The starting design is a 121-residue nanobody set against a Corynebacterium protein of the polyketide cyclase/dehydrase and lipid transport family, possibly just one domain of it. All structures and binding changes here come from computation, not from the lab.

Target: METSDSRHISVLSSADVQTIYDLARDLPQLPTWASGLAAGNLRLIDENRVELDSPMGQVLTTFTPRNDLGILDHIVVLPDGQEVLNPFRVVPHFLGSELIFTVRQGGDSEENFAADCQAVQADLERLVALAEGQG

Starting nanobody: EVQLVESGGGLVQPGGSLRLSCAASGRTSSIKAVGWFRQAPGKGRELVASIFSSTGGTYYPDSVEGRFTISRDNAKRMVYLQMNSLRAEDTAVYYCAAPGSLKYELRPDYWGQGTQVTVSS

Predicted starting complex, target first:
């Protein structure tokens, strides 16, 4: 791997931190906003872990335990055993809250990296839309 | 865009071996993983092996582990499936496929046309 980069995707919301956090941490509801998940393929293992029976093999995602710090970091274990950390935070903002998700390029091409960033942007916008609709 | 083309299928006796090939062309740098799938008559597609580009790591479902081996030749842009000790129930159309993203669901977005493997006396 010759180069690697990170992109921090941020989205503002008028909803407060707790509203965003509770929605994002409601693991059975991940498919309602996270575009890479299909309903019915996700199985809750315990309060912090979900397993996905993906077409390419099993994927395990482990979230940081529930906390008051806005930390939604999670580790994805791919079918070959490799681990991917997705840093994800929600923090206070004077307009409400700010979501921050770090996308890492790893060994991806620039095209795939850009596409991943766009997909994350869209996912965060859906999460915000859900949070703001609860109103 | 990515194009995947399978080859190497055919008729083989029980206990025999075949090696399937998957040639990738187009934006091959965007291929993050390749899976081999099979579809027997009247059944859905099922994964038989996958290989991941960055690690070279592999995954096999329990039903085929030990008889099938997936491998990759990066210089030739090829992925192979070595199938040994073939049985009648291995008769199927075999497809290679690749997902567009590794984020959450590893749903294949790119599929080859398929190659027929028939195991028969």
């Amino acid at each position: 791997m010759e180069t690697s980069d990170s992109r921090h995707i941020s989205v503002l919301s008028s909803a407060d931190v707790q509203t965003i956090y509770d929605l994002a941490r409601d693991l059975p509801q991940l498919p309602t906003w996270a575009s890479g998940l299909a309903a019915g393929n996700l199985r809750l293992i315990d309060e912090n872990r979900v397993e996905l029976d993906s077409p390419m093999g099993q994927v395990l995602t482990t979230f940081t335990p529930r906390n008051d710090l806005g930390i939604l970091d999670h580790i994805v274990v791919l079918p070959d055993g490799q681990e991917v950390l997705n840093p994800f935070r929600v923090v206070p903002h004077f307009l409400g809250s700010e979501l921050i998700f770090t996308v890492r390029q790893g060994g991806d091409s620039e095209e795939n990296f850009a596409a991943d960033c766009q997909a994350v942007q869209a996912d965060l916008e859906r999460l915000v839309a859900l949070a703001e609709g609860q109103g | 865009e990515v194009q995947l083309v399978e080859s190497g299928g055919g008729l083989v006796q029980p206990g025999g071996s075949l090696r399937l090939s998957c040639a990738a062309s187009g934006r091959t740098s965007s291929i993050k993983a390749v899976g081999w799938f099979r579809q027997a008559p009247g059944k859905g597609r099922e994964l038989v092996a996958s290989i991941f580009s960055s690690t070279g790591g592999t995954y096999y479902p329990d039903s085929v582990e030990g008889r099938f081996t997936i491998s990759r030749d990066n210089a030739k842009r090829m992925v192979y499936l070595q199938m040994n000790s073939l049985r009648a129930e291995d008769t199927a159309v075999y497809y290679c496929a690749a997902p567009g993203s590794l984020k959450y669901e590893l749903r294949p977005d790119y599929w080859g046309q398929g190659t027929q493997v028939t195991v028969s006396s």

Numbering runs sequentially along each chain, not by an antibody scheme. Binder Phe37, Leu47, Pro99 and Leu106 gather around target Met56, whose backbone hydrogen-bonds to binder Ser50. In CDR2, Phe52 lies against target Pro79 and Asp80, and Thr55 hydrogen-bonds to that aspartate. Each mutant is compared with the reference, the best design so far.

## Mutant 1: position 33

Should Ala33 change to Pro, predicted recognition of the target deteriorates sharply. This CDR1 alanine only grazes target Met56, yet with proline the model cannot place the binder reliably. Proline restricts the backbone and removes an amide hydrogen, so the fault may lie in loop shape.

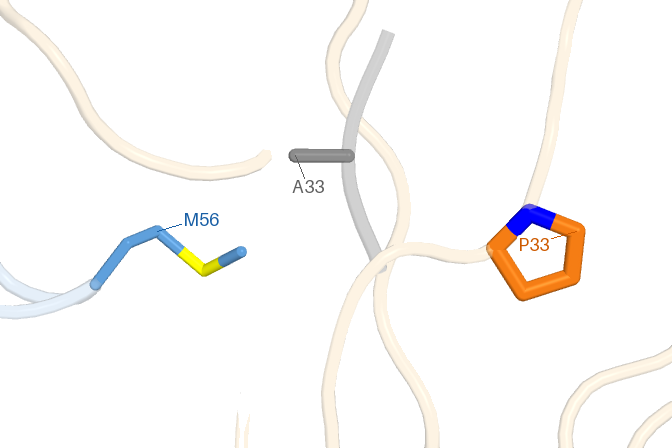
Ala33 to Pro, overlaid on the earlier pose near target Met56, with the old side chain gray, the new one orange and target residues blue. Here and below, any dashes link polar atoms that lie close in one sampled model; a bond that most other predictions lack is treated as absent in the text.

## Mutant 2: positions 59, 99 and 104

Tyr59 to Leu, Pro99 to Ser and Tyr104 to Val together probably bind more loosely, by prediction. Leu59 only brushes target Gly57 and Pro79, where tyrosine rested firmly, and Ser99 has less contact with target Met56. Val104 reaches target Val76, but binder Ser50 loses its hydrogen bond. We cannot single out one substitution.

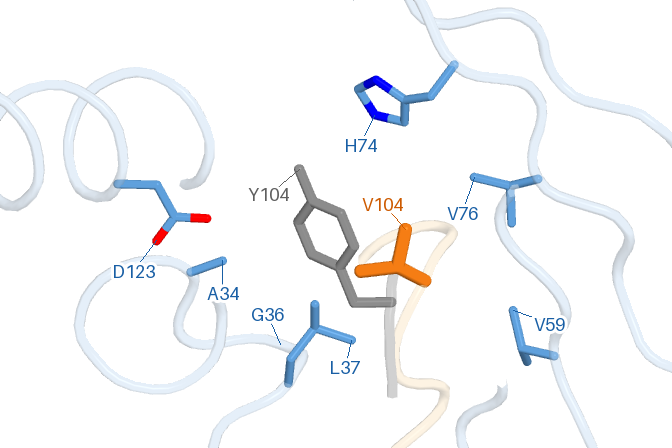
Tyr104 to Val among target Gly36, Leu37, Val76 and Asp123.

## Mutant 3: positions 59 and 103

Tyr59 to Phe with Lys103 to Gly seems to enhance predicted affinity greatly. Phe59 keeps the ring against target Gly57 and Pro79 and adds Gln58. Gly103 gives up most of the lysine's contact with target Asp116, while neighbouring Tyr104 now meets target Phe101 and hydrogen-bonds to Asp116 through its backbone. Glycine's flexibility may let CDR3 settle, though neither substitution is tested alone. This becomes the reference.

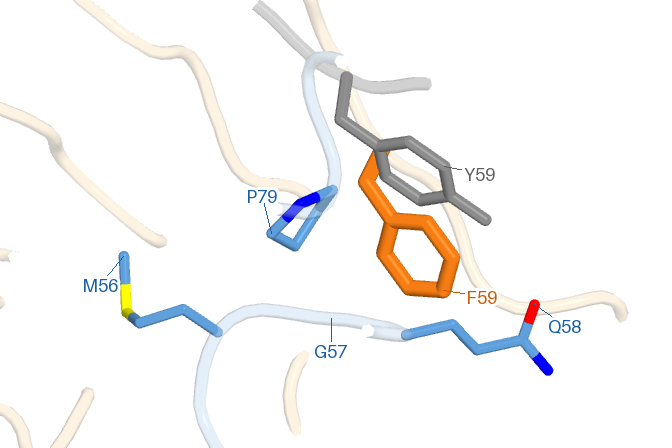
Tyr59 to Phe beside target Gly57, Gln58 and Pro79.

## Mutant 4: position 101

Modelled binding with Ser101 to Arg worsens greatly. The CDR3 serine hydrogen-bonds to target Asp116. Arginine looks a natural partner for an aspartate, but merely leans against it, and binder Tyr104 loses its contact with target Phe101 and its backbone bond to Asp116. The long side chain probably displaces the loop.

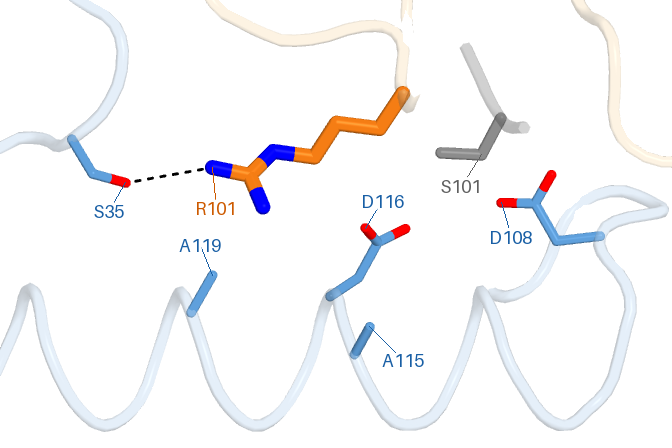
Ser101 to Arg near target Asp108, Ala115 and Asp116.

## Mutant 5: positions 35, 50 and 58

Should Gly35 become Tyr, Ser50 become Leu and Thr58 become Glu, recognition is expected to deteriorate severely. No dependable binding arrangement emerges. Leucine cannot make serine's hydrogen bond to the backbone of target Met56, and tyrosine adds bulk near the same residue. Either could matter, as could the new charge near target Pro79.

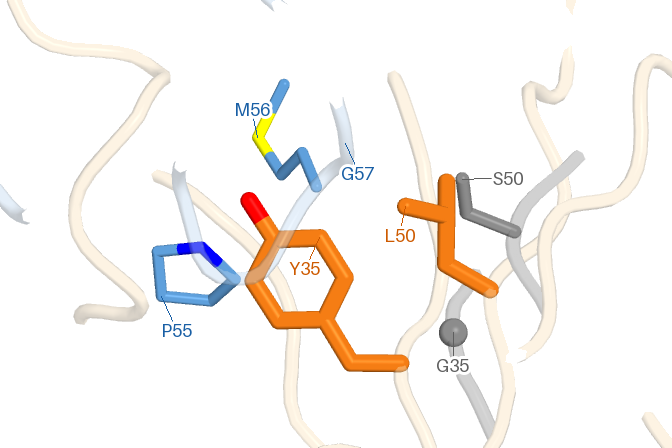
Ser50 to Leu and Gly35 to Tyr by target Pro55, Met56 and Gly57.

## Mutant 6: position 59

Phe59 to Gly gives a probably looser binder in the model. The ring covers target Gly57, Gln58 and Pro79, whereas glycine keeps no lasting contact. Binder Lys32 also loses its salt bridge to target Asp108. This single substitution suggests that the ring helps seat the nanobody.

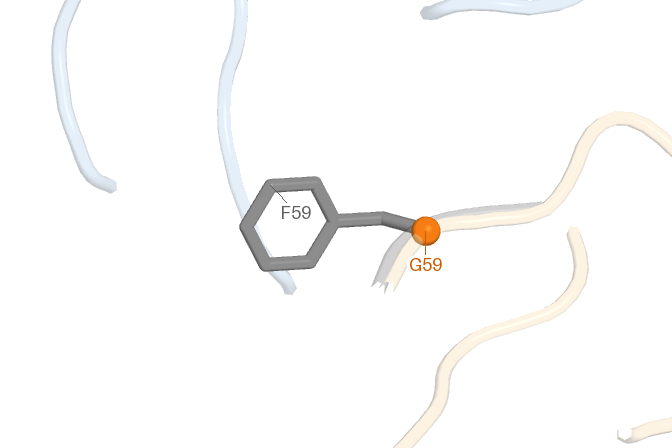
Phe59 to Gly, with the old binder overlaid on the new pose and no target residue close enough to draw.

## Mutant 7: positions 52 and 55

Phe52 to Leu with Thr55 to Glu seems to diminish predicted affinity sharply. The binder's placement becomes uncertain. Leucine removes the flat ring lying against target Pro79 and Asp80, and glutamate replaces a hydrogen-bond donor to Asp80 with a like charge. Both are plausible causes.

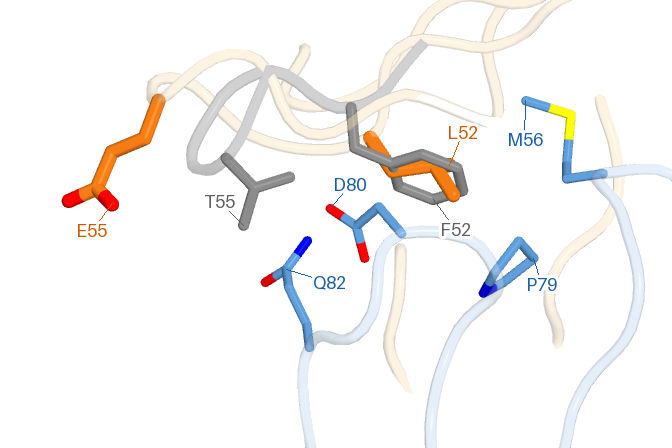
Phe52 to Leu and Thr55 to Glu near target Pro79, Asp80 and Gln82.

## Mutant 8: position 105

Computed binding with Glu105 to Leu worsens. Both side chains rest against target Ala119, and Leu105 even adds a backbone hydrogen bond to target Asp116. Elsewhere, binder Lys32 loses its salt bridge to target Asp108. The local contacts do not explain the decline.

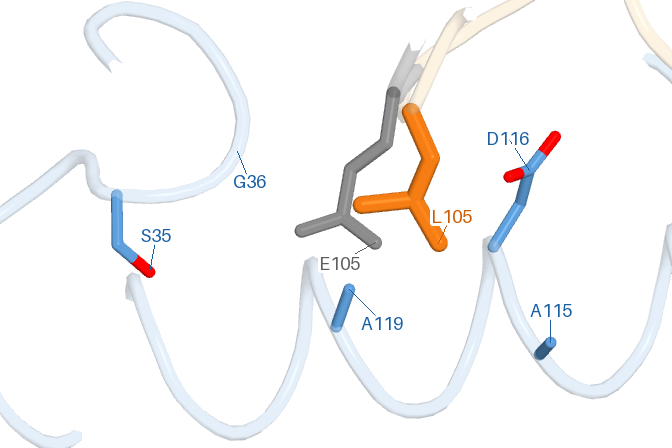
Glu105 to Leu beside target Asp116 and Ala119.

## Mutant 9: positions 55 and 100

Should Thr55 change to His and Gly100 to Tyr, predicted recognition falls steeply. Thr55 hydrogen-bonds to target Asp80, and the Gly100 backbone to target Asn112. Neither replacement holds a stable contact, so two polar links disappear at once, and we cannot divide the cost between them.

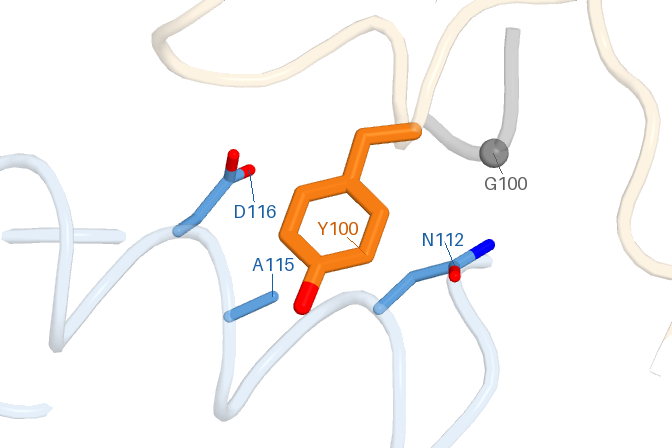
Gly100 to Tyr near target Asn112, Ala115 and Asp116.

## Mutant 10: positions 52, 102 and 110

Phe52 to Tyr, Leu102 to Met and Tyr110 to Arg are predicted to make a much looser binder. Tyr52 keeps the ring's contacts and adds a hydrogen bond to the backbone of target Met56. However, Met102 only skims target Leu78, which binder Leu106 also leaves, and Arg110 loses a faint contact with target Asn112. Poorer hydrophobic cover of Leu78 may contribute.

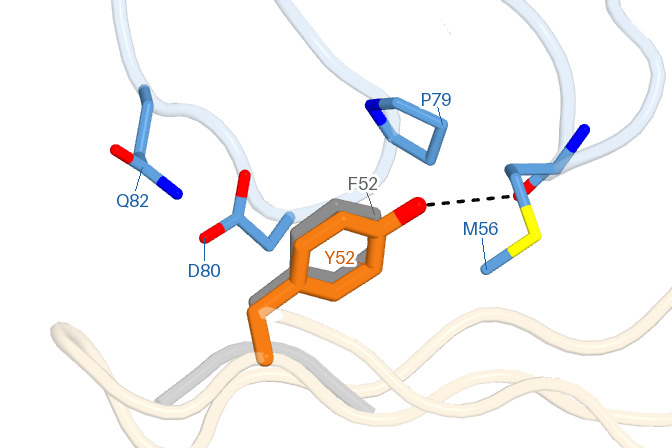
Phe52 to Tyr among target Met56, Pro79 and Asp80.

## Mutant 11: positions 54, 99 and 100

Ser54 to Ala, Pro99 to Ala and Gly100 to Leu together seem to enhance modelled affinity. Locally, all three lose something: the hydrogen bond to target Gln82, close contact with target Met56, and the backbone bond to target Asn112, respectively. The gains lie elsewhere in CDR3, where Ser101 meets target Asn112, Arg107 meets Pro55 and Pro108 meets Met56. The loop may simply sit better. All three carry into the new reference.

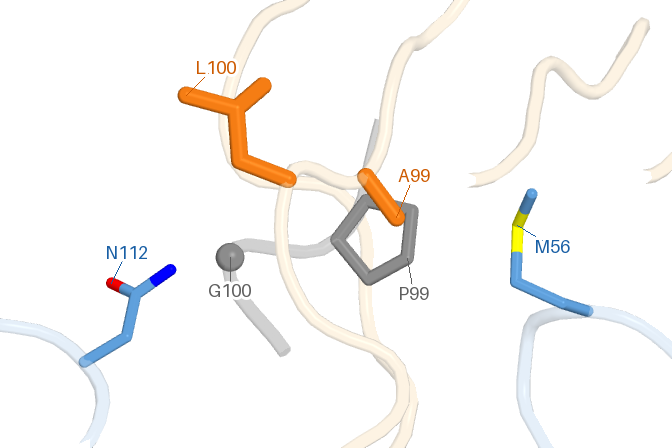
Gly100 to Leu and Pro99 to Ala near target Met56 and Asn112.

## Mutant 12: positions 52 and 55

Predicted binding with Phe52 to Thr and Thr55 to Ala worsens greatly. The model finds no convincing fit. Both the ring against target Pro79 and the hydroxyl bonded to target Asp80 are gone. No charge is introduced, so repulsion is not needed to upset this patch.

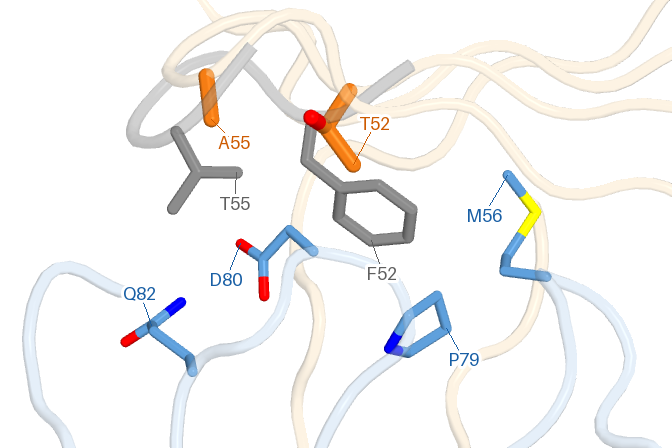
Phe52 to Thr and Thr55 to Ala by target Pro79, Asp80 and Gln82.

## Mutant 13: position 106

Should Leu106 become Phe, recognition is expected to continue essentially unaltered. The ring keeps leucine's contacts with target Ser54 and Met56 and extends to Leu78 and Pro79. Either hydrophobic residue apparently serves, and more contact need not mean tighter predicted binding. The reference keeps leucine.

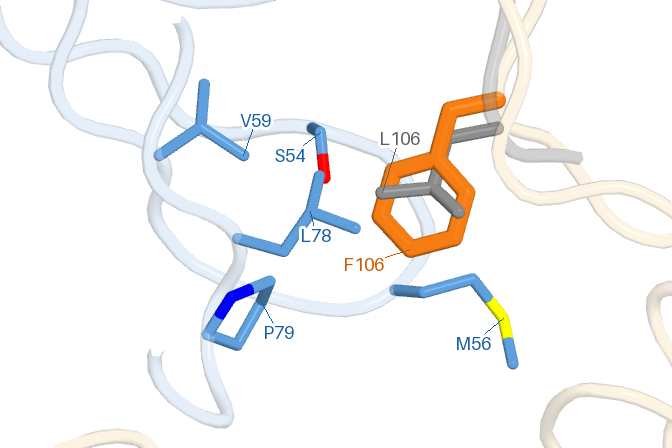
Leu106 to Phe among target Ser54, Met56, Leu78 and Pro79.

## Mutant 14: positions 59, 104 and 109

Phe59 to Thr, Tyr104 to Met and Asp109 to Ser come out probably looser in the prediction. Tyr104 nestles among target Gly36, Leu37, Phe101, Ala119 and Val120, hydrogen-bonding to Asp116 and Asp123. Methionine reaches only target Leu37 and Thr61. Thr59 retains just target Pro79, Ser109 loses a light touch on target Asn112, and the binder shifts. Losing two well-seated rings is the likeliest cause.

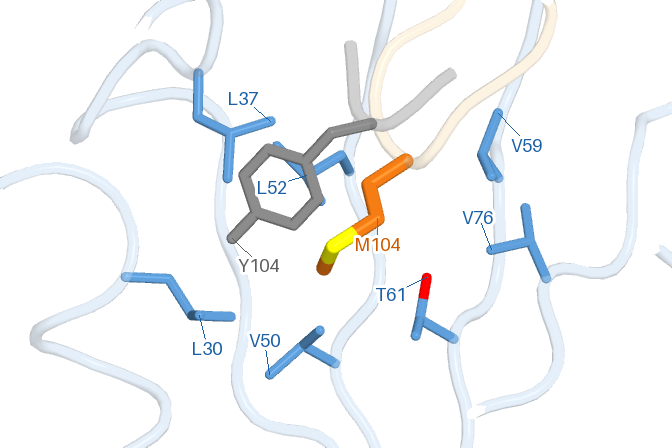
Tyr104 to Met near target Leu37 and Thr61, with the old binder overlaid on the new pose.

## Mutant 15: positions 52 and 55

Phe52 to Arg with Thr55 to Asp seems to diminish computed affinity greatly. Arg52 leaves target Pro79 and Asp80 for Met56, while Asp55 makes no persistent contact, perhaps repelled by Asp80. The binder moves, and its Ser50 loses the bond to target Met56.

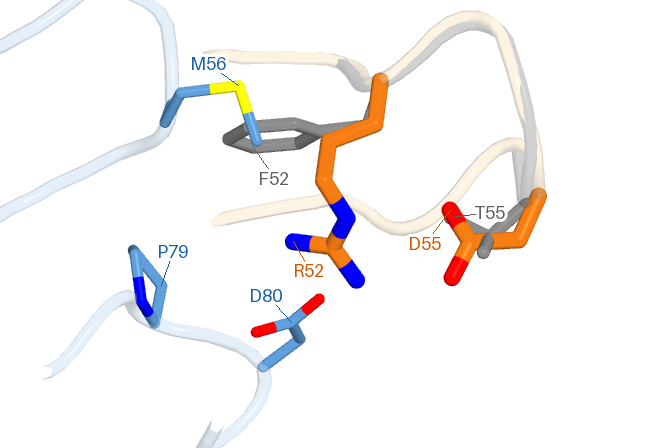
Phe52 to Arg and Thr55 to Asp near target Met56, Pro79 and Asp80, with the old binder overlaid on the new pose.

## Mutant 16: positions 50, 106 and 109

Modelled binding with Ser50 to Trp, Leu106 to Val and Asp109 to Asn worsens greatly. Trp50 hydrogen-bonds to the backbone of target Pro55 instead of Met56, and binder Phe37 and Leu47 lose contact with that methionine, suggesting crowding. Val106 trades target Ser54 for Leu78, and Asn109 drifts from target Asn112.

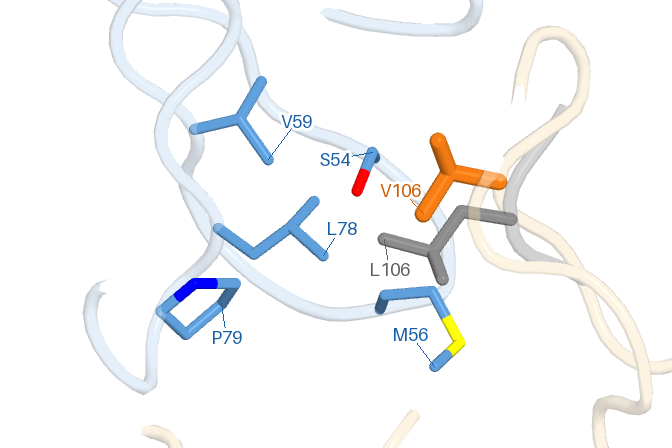
Leu106 to Val among target Ser54, Met56 and Leu78.

## Mutant 17: position 108

Should Pro108 change to Phe, predicted recognition improves. Proline contacts target Met56, while the larger ring covers both Pro55 and Met56. Binder Phe52 and Leu102 also close on the methionine, as Phe37 withdraws. The aromatic face probably fits this nonpolar patch better, and the mutant becomes the reference.

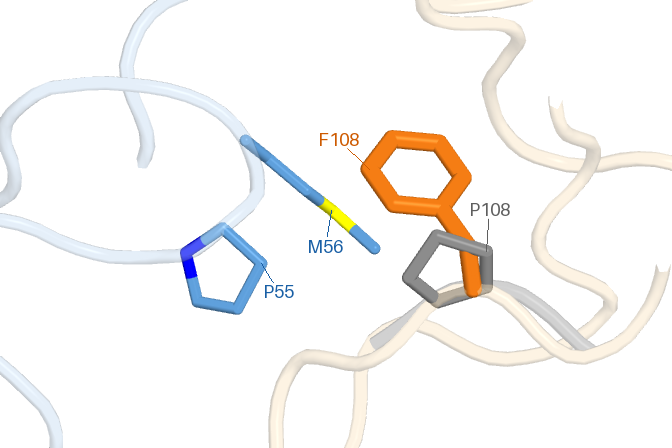
Pro108 to Phe against target Pro55 and Met56.

## What the target wants

The best design is mutant 17, with a confidently modelled interface and far better predicted binding than the start. It carries Ser54 to Ala, Tyr59 to Phe, Pro99 to Ala, Gly100 to Leu, Lys103 to Gly and Pro108 to Phe.

Final nanobody: EVQLVESGGGLVQPGGSLRLSCAASGRTSSIKAVGWFRQAPGKGRELVASIFSATGGTFYPDSVEGRFTISRDNAKRMVYLQMNSLRAEDTAVYYCAAALSLGYELRFDYWGQGTQVTVSS

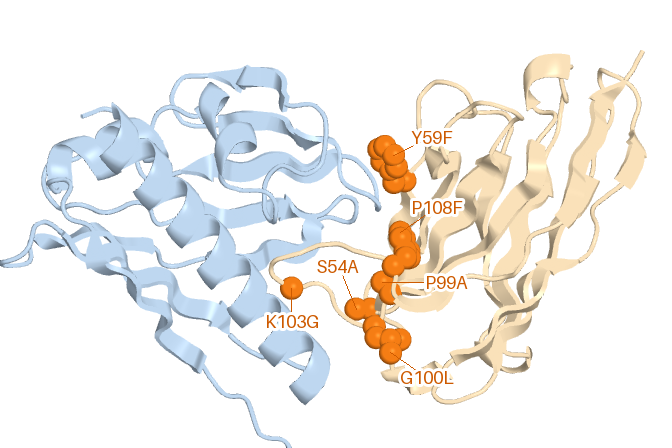
The final complex, with the target pale blue, the binder pale orange and the substituted side chains as orange spheres.

The predictions favor a hydrophobic collar around target Met56, built from binder Leu47, Phe52, Leu102, Leu or Phe at 106, and Phe108, with a small Ser50 bonding to the methionine's backbone. Around target Pro79 and Asp80, they favor rings at binder positions 52 and 59 and a hydroxyl at 55, although 52 and 55 are never changed alone. In CDR3, they favor Tyr104, which combines nonpolar contact with a hydrogen bond to target Asp123, alongside Ser101, Gly103 and Glu105.

They disfavor proline at binder position 33, arginine at 101, leucine at 105 and glycine at 59. On the weaker evidence of combined substitutions, they also disfavor bulk at 50, a negative charge at 55, and removing the ring at 52 or 104.